Mutations in an antibody Fv against a DUF167 domain-containing protein

A helical lysine is the most distinctive residue of this site, met by aliphatic side chains from the antibody's heavy chain and by polar groups from its light chain. It belongs to the target, a DUF167 domain-containing protein from Candidatus Pacearchaeota, whose sequence here may cover just one domain.

Target: MKSDVVVKVKPGSIKRSIEHFGENRYLIKTDSINNDEINKDVLFMLSKYMGVPTTKLEFKSGISSNDKILQII

Starting Fv: VH: QVQLVQSGAEVKKPGASVKVSCKASGYTSTGLPLSWVRQAPGQGIEWMGWINPNYDYTNYAQKVQGRVTMTTDRSTSTAYMDLRSLRSDDTAVYYCARPRLIDDGTLDIDEYEYVWGQGTTVTVSS VL: DVVMTQSPLSLPVTLGQPASISCRSSQSDPDFPLSDFLNWFQQRPGQSPRRLIYKASNRASGVPDRFSGSGSGTDFTLKISRVEAEDVGFYYCMQYLHTPETFGGGTKVEIK

In silico complex, binder last:
Amino acid sequence: MKSDVVVKVKPGSIKRSIEHFGENRYLIKTDSINNDEINKDVLFMLSKYMGVPTTKLEFKSGISSNDKILQII
Amino acid sequence: QVQLVQSGAEVKKPGASVKVSCKASGYTSTGLPLSWVRQAPGQGIEWMGWINPNYDYTNYAQKVQGRVTMTTDRSTSTAYMDLRSLRSDDTAVYYCARPRLIDDGTLDIDEYEYVWGQGTTVTVSS
Amino acid sequence: DVVMTQSPLSLPVTLGQPASISCRSSQSDPDFPLSDFLNWFQQRPGQSPRRLIYKASNRASGVPDRFSGSGSGTDFTLKISRVEAEDVGFYYCMQYLHTPETFGGGTKVEIK
Repeated sequence: MKSDVVVKVKPGSIKRSIEHFGENRYLIKTDSINNDEINKDVLFMLSKYMGVPTTKLEFKSGISSNDKILQII
Repeated sequence: QVQLVQSGAEVKKPGASVKVSCKASGYTSTGLPLSWVRQAPGQGIEWMGWINPNYDYTNYAQKVQGRVTMTTDRSTSTAYMDLRSLRSDDTAVYYCARPRLIDDGTLDIDEYEYVWGQGTTVTVSS
Repeated sequence: DVVMTQSPLSLPVTLGQPASISCRSSQSDPDFPLSDFLNWFQQRPGQSPRRLIYKASNRASGVPDRFSGSGSGTDFTLKISRVEAEDVGFYYCMQYLHTPETFGGGTKVEIK
């Protein structure tokens, strides 16, 4: 709920970037199109923006979707 | 362009404390962590710790653990580093730094760059 | 924490001569090449650090072409082809793949 992190992914982008839209909502652009690589990029980029280790981030839903929800553990 | 402006130089005696401020001017985001480092005369940069104000998360270097408190004030876009029980080997220039955001608040992972404060000289002498 | 080891720590150099600084990481990552997250910074005396090289080999805007970076895996190199007086200062490698982000110990470049 408060710790939920809402992510929208744009795969196949030219650049890797993360944009914050207030609250815990993010847009992540990744050059990956492979789902496993996308998920690794999502964890990595959230960790860089939020300043938490990737091991503190866990998917709640959307592992196979461009609309993902994570939580800080 | 975002700038980080730090408080002025300080001269302290051993055992005292110092509180250095770091104010963001221009565009800013409260979501990014802010790092504090220091550089003793003639030495390289030493990481002191960092703070993420959004998630109540701090991490301090072992050398200063227990003597340092890092805080932020979101309403003034100002971060603080409070170093207590000062010793002569705490004499250094202290810098704040954080990742640079481009105009729309986006963090560019491929061209990652820090924005640095101008530095605050702290001299600890008896 | 990832340890970034630089050598040499002190590099006296004659004006106009080349300089070379190495940086080695204590860790690699199976999913992310460290070279994509390896920056070099220059710190001139009395100034804040500035980025010279990003992604191990790309010069930042405004950086003279006498600066070049190379390397892969855990081993990276910064070269200055012809050292000028304005190049005096500290040089650092930095990795931002792993948290916390860490710097090398620095290399002091000076004119002998």

All structures and effects on binding come from computation, not from measurement. Binder residues carry H: for the heavy chain or L: for the light chain, and target residues have no prefix. Numbering is sequential along each chain and follows no antibody scheme.

The lysine is Lys48, with Phe44, Met45 and Tyr49 nearby on the helical surface. CDR-H3 reaches across this surface and pairs its backbone with that of Arg16 and Ile18, where a loop runs into a strand. CDR-H1 and CDR-H2 cover the region from Tyr49 to Pro53, while the light chain faces Arg16 and the stretch from Lys40 to Lys48. A script chooses the mutations and makes each mutant from the working design, the best so far, which at first is the starting Fv.

Mutant 1. Under H:proline 33 to threonine and H:leucine 107 to glutamate, binding to the target is predicted to be far worse. In the working design, H:Pro33 of CDR-H1 rests against Met50 and Gly51. H:Leu107 of CDR-H3 lies among Ile18, Lys48 and Tyr49, with its backbone hydrogen-bonded to that of Ile18. The mutant has no reliable pose from which to read new contacts. A carboxylate probably pays heavily for shedding water in the leucine's place, even beside a lysine, but the effects of the two mutations cannot be separated. Neither is kept.

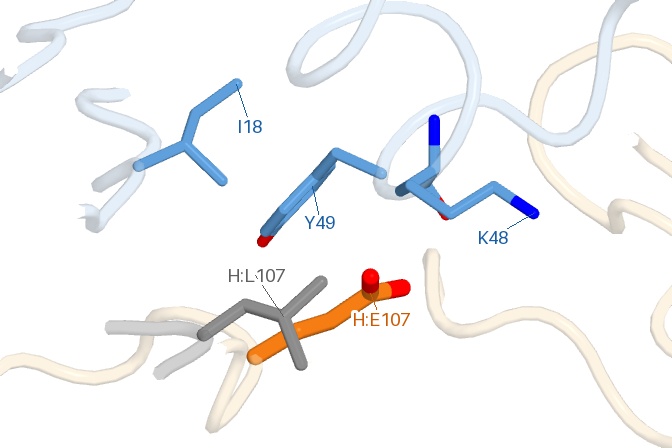
H:leucine 107 to glutamate, laid onto the earlier design's pose, with the old side chain in gray, the new one in orange and the target's Ile18, Lys48 and Tyr49 in blue. Each close-up shows one of several predicted models, with close polar atoms joined by dashes; a bond that most other predictions lack is treated as absent in the text.

Mutant 2. As a result of H:isoleucine 109 to alanine, much of the predicted affinity toward the target is lost. H:Ile109, in CDR-H3, makes a main-chain hydrogen bond with Arg16 and fits against Arg16, Phe44, Met45 and Lys48, bridging loop and helix. The alanine mutant cannot be placed with confidence. Alanine retains the backbone groups needed for the hydrogen bond, so the missing hydrophobic bulk is the likely cause. The isoleucine stays.

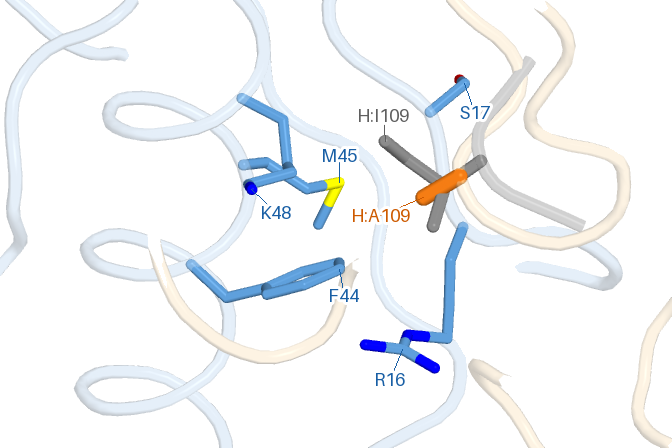
H:isoleucine 109 to alanine, with the target's Arg16, Ser17, Phe44, Met45 and Lys48.

Mutant 3. The H:proline 33 to tyrosine variant, modelled in complex with the target, is seemingly little different as a binder. H:Tyr33 keeps the proline's contacts with Met50 and Gly51 and adds packing and a backbone hydrogen bond with Tyr49. Elsewhere, H:Ser29 gains a hydrogen bond to His20, L:Thr99 gains one to Ser47, and H:Tyr55 reaches Val5. However, H:Tyr57 leaves Pro53, and Arg16 loses both its salt bridge with L:Asp36 and the bond from its backbone to H:Asp110. Gains and losses appear to cancel, and the proline is retained.

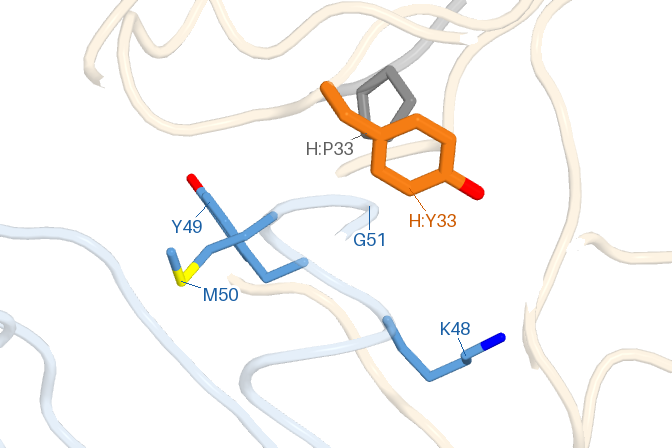
H:proline 33 to tyrosine, beside the target's Lys48, Tyr49, Met50 and Gly51.

Mutant 4. Under H:proline 33 to phenylalanine and L:histidine 98 to asparagine, computed binding is essentially unaffected. H:Phe33 lies against Lys48 as well as Met50 and Gly51, and bonds to Tyr49 backbone to backbone. In CDR-L3, L:Asn98 only grazes Lys48, as the histidine does. The hydrogen bonds to His20 and Ser47 appear again, H:Asn54 bonds to the Glu23 backbone, and H:Asp104 no longer sits near the like charge of Glu19. Arg16 loses the same interactions as in mutant 3, which suggests that an aromatic ring here trades contacts on one side of the site for those on the other. The working design is unchanged.

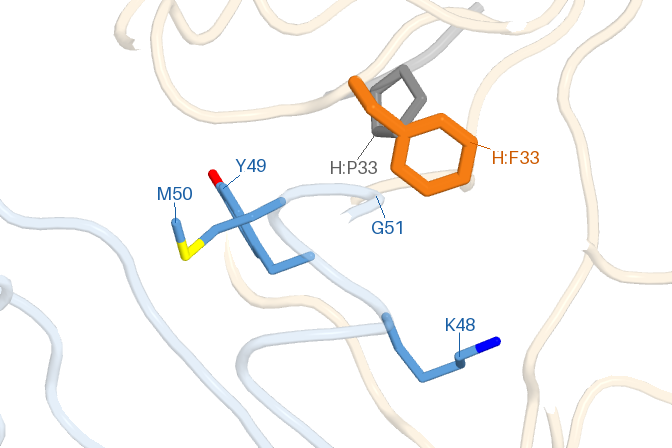
H:proline 33 to phenylalanine, beside the target's Lys48, Tyr49, Met50 and Gly51.

Mutant 5. As a result of H:leucine 101 to lysine and H:aspartate 110 to asparagine, affinity is predicted to drop. Both lie in CDR-H3, where H:Leu101 only brushes Tyr49, whereas H:Asp110 rests against Arg16, forms a salt bridge with it and hydrogen-bonds to its backbone. The mutant's pose is uncertain. Asparagine cannot form the salt bridge, and lysine adds positive charge facing an already basic site, so either could be responsible. Both are dropped.

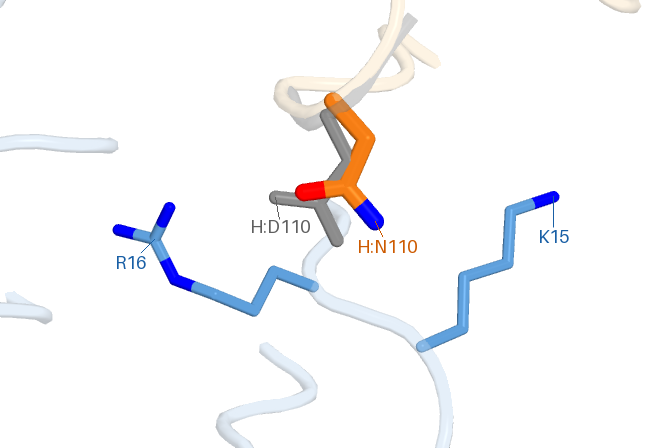
H:aspartate 110 to asparagine, with the target's Lys15 and Arg16.

Mutant 6. The variant with H:leucine 32 to aspartate and H:threonine 106 to leucine is, as modelled, seemingly a weaker binder. H:Leu32 of CDR-H1 leans on Tyr49 in the working design, while H:Thr106 of CDR-H3 skims Ser17, Ile18 and Glu19. No dependable complex emerges for the mutant. Replacing a nonpolar neighbour of Tyr49 with a charge is a plausible cost, though the larger side chain beside the strand may also contribute. Neither mutation goes forward.

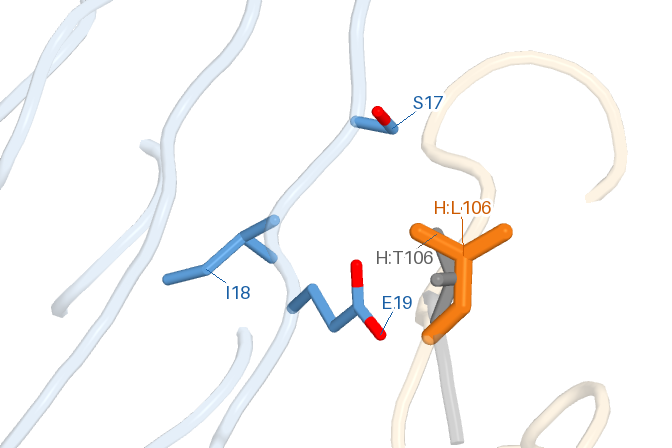
H:threonine 106 to leucine, alongside the target's Ser17, Ile18 and Glu19.

Mutant 7. Under H:leucine 107 to valine, predicted binding is worse. The mutant's placement is too doubtful to show what becomes of the contacts with Ile18, Lys48 and Tyr49. Valine is still hydrophobic, but it is shorter and branches closer to the backbone. Because this mutation comes alone, it suggests that the position needs leucine's reach and shape as well as its nonpolar character. H:Leu107 stays.

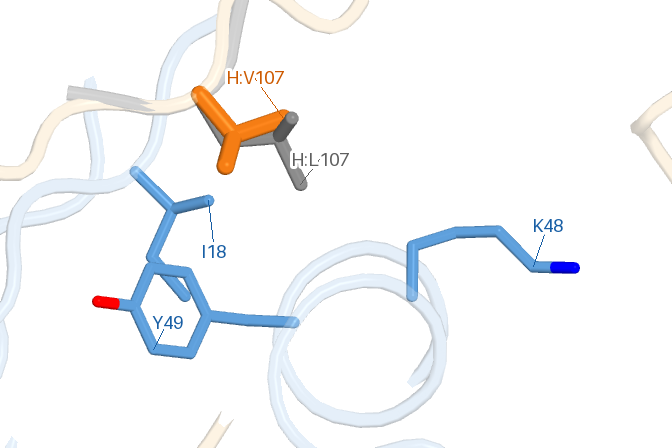
H:leucine 107 to valine, among the target's Ile18, Lys48 and Tyr49.

Mutant 8. As a result of H:leucine 107 to aspartate and L:aspartate 36 to glutamate, computed affinity falls sharply. L:Asp36, in CDR-L1, forms a salt bridge with Arg16 in the working design, and glutamate keeps that charge on a longer arm. H:Asp107 is the more drastic change, putting a short, charged group where leucine meets Ile18 and Tyr49. It is the likelier cause, but with paired mutations and no trustworthy pose this remains an inference. Both are discarded.

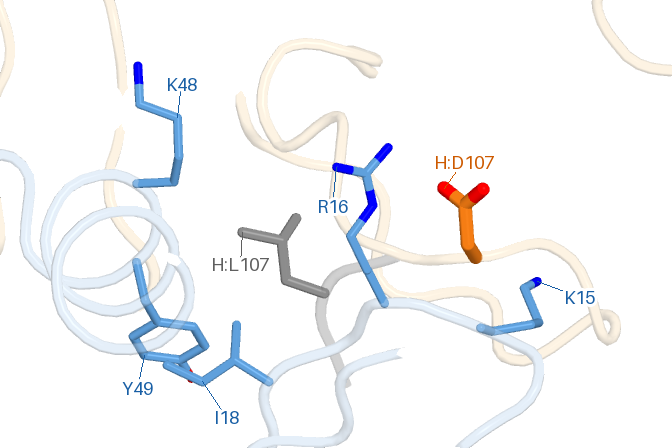
H:leucine 107 to aspartate, laid onto the earlier design's pose, with the target's Lys15, Arg16, Ile18, Lys48 and Tyr49.

Mutant 9. The H:aspartate 104 to lysine variant, modelled with the target, seems to bind about as well as the working design. H:Asp104, in CDR-H3, sits close to the negative charge of Glu19. Lysine removes that pairing but finds no lasting partner, while the neighbouring H:Gly105 gains a backbone hydrogen bond with His20. The repulsion may cost little to begin with, perhaps because water screens it. The mutation is not adopted.

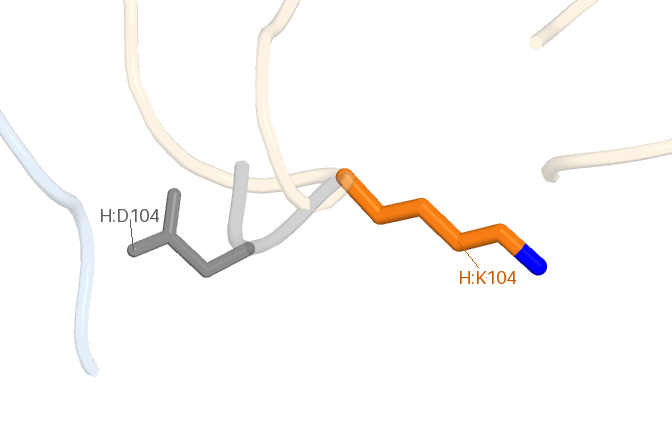
H:aspartate 104 to lysine, with the old binder laid onto the new pose and no target residue near enough to draw.

Mutant 10. Under H:leucine 107 to threonine and L:leucine 97 to phenylalanine, binding is expected to be much worse. L:Leu97 of CDR-L3 sits against Phe44 in the working design, and the mutant gives no clear pose for comparison. Threonine has roughly valine's shape with an added polar character, so it probably fills the space by Ile18 and Tyr49 poorly. The new phenylalanine could also crowd Phe44. Both leucines are retained.

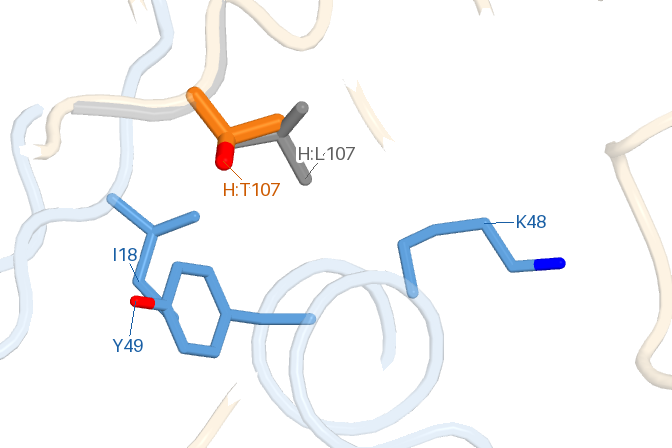
H:leucine 107 to threonine, with the target's Ile18, Lys48 and Tyr49.

Mutant 11. As a result of H:leucine 107 to isoleucine and H:aspartate 110 to glutamate, a great deal of predicted affinity is lost. Isoleucine moves the branch point of the side chain facing Ile18, Lys48 and Tyr49, and glutamate lengthens the acid that meets both the charge and the backbone of Arg16. The new contacts cannot be assigned reliably. Since both mutations preserve chemical class, exact geometry appears to matter at one or both positions. Neither is kept.

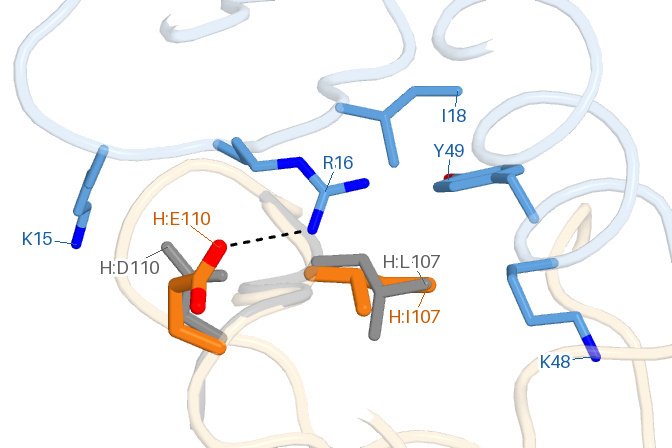
H:leucine 107 to isoleucine and H:aspartate 110 to glutamate, with the target's Lys15, Arg16, Ile18, Lys48 and Tyr49.

Mutant 12. The H:serine 29 to aspartate variant is, in the modelled complex, seemingly much the same as a binder. H:Ser29 of CDR-H1 hydrogen-bonds to Tyr49. The aspartate also does so, settles against that residue and adds a hydrogen bond to His20, while the close approach of H:Asp104 to Glu19 disappears. The added contacts may only repay the cost of drawing a charged group partly out of water. The serine remains.

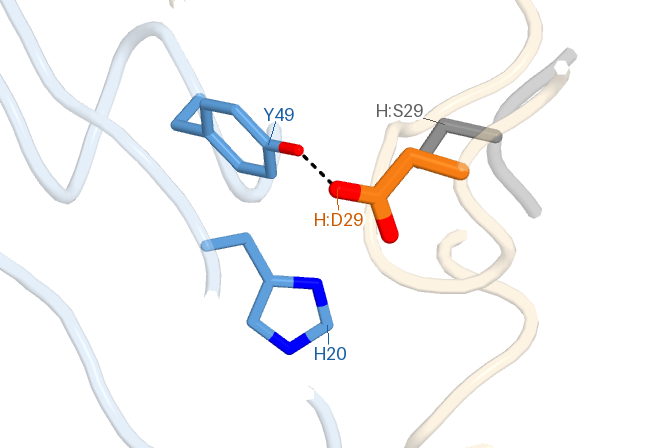
H:serine 29 to aspartate, near the target's His20 and Tyr49.

Mutant 13. Under H:glycine 105 to serine, binding to the target is predicted to be better. The CDR-H3 glycine has only glancing contact with Ile18, Glu19, His20 and Tyr49, whereas H:Ser105 pairs its backbone with that of His20. H:Ser29 loses its bond to Tyr49, and H:Asp104 is no longer close to Glu19. Mutant 9 shows similar backbone pairing and charge relief without a benefit, so these are not the whole explanation. Serine is less flexible than glycine and may help hold the loop in its bound shape. This mutant becomes the working design.

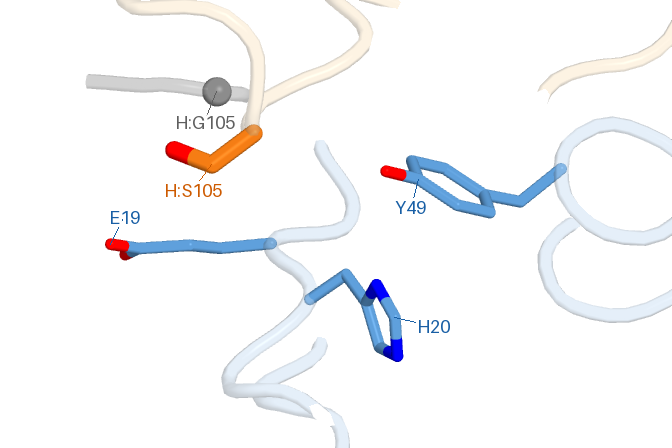
H:glycine 105 to serine, with the target's Glu19, His20 and Tyr49.

Mutant 14. As a result of H:tyrosine 114 to leucine, computed affinity toward the target is gained. Neither side chain, at the base of CDR-H3, makes persistent contact with the target. The only new contact is elsewhere, as L:Asp36 now presses against its salt-bridge partner Arg16. The contacts do not really explain the gain, though a shift in the loop or in the pairing of the two chains is possible. H:Leu114 joins H:Ser105 in the working design.

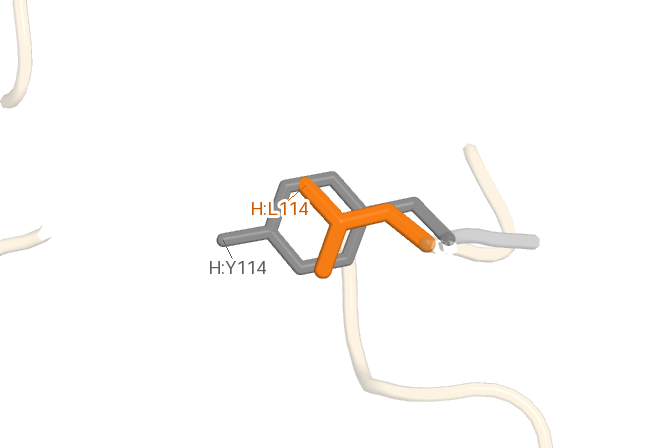
H:tyrosine 114 to leucine, with no target residue close enough to show.

Mutant 15. The variant with H:asparagine 52 to serine and L:threonine 99 to methionine, modelled in complex with the target, is seemingly a stronger binder. In CDR-H2, H:Asn52 hydrogen-bonds to the Met50 backbone, while the smaller H:Ser52 bonds to the backbones of both Met50 and Gly51 and nestles against Gly51. In CDR-L3, L:Thr99 by now hardly reaches Lys48, and L:Met99 extends to Gly51. H:Tyr55 gives up a hydrogen bond to Asn24 and gains contact with Val52. Glycine leaves the target's backbone accessible, so a closer fit from both chains is a reasonable explanation, although neither mutation can be credited alone. Both are kept.

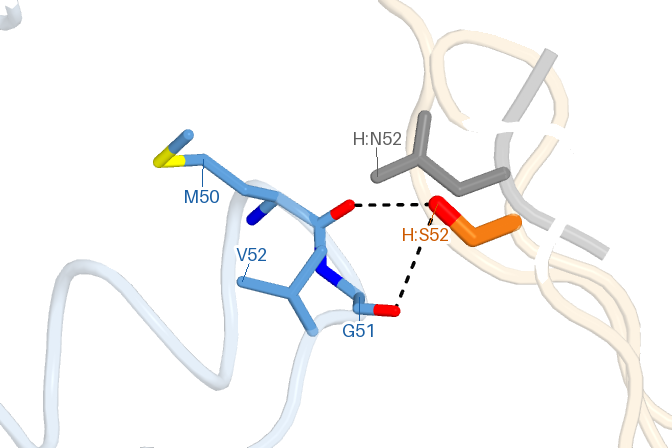
H:asparagine 52 to serine, beside the target's Met50, Gly51 and Val52.

The best design overall is mutant 15, which carries H:Ser52, H:Ser105, H:Leu114 and L:Met99. It is predicted to bind far better than the starting Fv, and its interface is modelled with confidence.

Final Fv: VH: QVQLVQSGAEVKKPGASVKVSCKASGYTSTGLPLSWVRQAPGQGIEWMGWISPNYDYTNYAQKVQGRVTMTTDRSTSTAYMDLRSLRSDDTAVYYCARPRLIDDSTLDIDEYELVWGQGTTVTVSS VL: DVVMTQSPLSLPVTLGQPASISCRSSQSDPDFPLSDFLNWFQQRPGQSPRRLIYKASNRASGVPDRFSGSGSGTDFTLKISRVEAEDVGFYYCMQYLHMPETFGGGTKVEIK

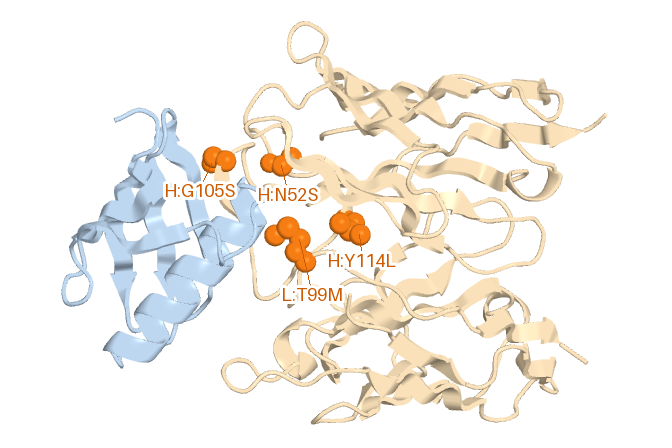
The whole final complex, with the target in pale blue, the binder in pale orange and the side chains that differ from the start as orange spheres.

Against this target, the predictions favor a CDR-H3 that pairs its backbone with Arg16, Ile18 and His20 while setting hydrophobic side chains against the helical surface. The clearest evidence is for leucine at H:107, beside Ile18, Lys48 and Tyr49, and for the bulk of isoleucine at H:109, against Phe44 and Met45. Serine is preferred to glycine at H:105, and leucine to tyrosine at H:114, away from the interface. Around Gly51, a small hydrogen-bonding serine at H:52 and a flexible, nonpolar methionine at L:99 are favored as a pair.

The favored design also meets the site's positive charges with acids: H:Asp108 and H:Glu111 at Lys15, H:Asp110 and L:Asp36 at Arg16, L:Asp31 at Lys40 and L:Glu101 at Lys48. It covers Phe44 with L:Phe32, L:Phe37 and L:Leu97, and Tyr49 with H:Leu32 and H:Leu101, though none of these acidic or nonpolar residues is tested alone. The predictions argue against shortening H:Leu107 or H:Ile109 and, less directly, against polar or charged residues at H:107 and changes to H:Asp110. Aromatic rings at H:33, aspartate at H:29 and charge reversal at H:104 rearrange contacts without any clear gain in predicted binding.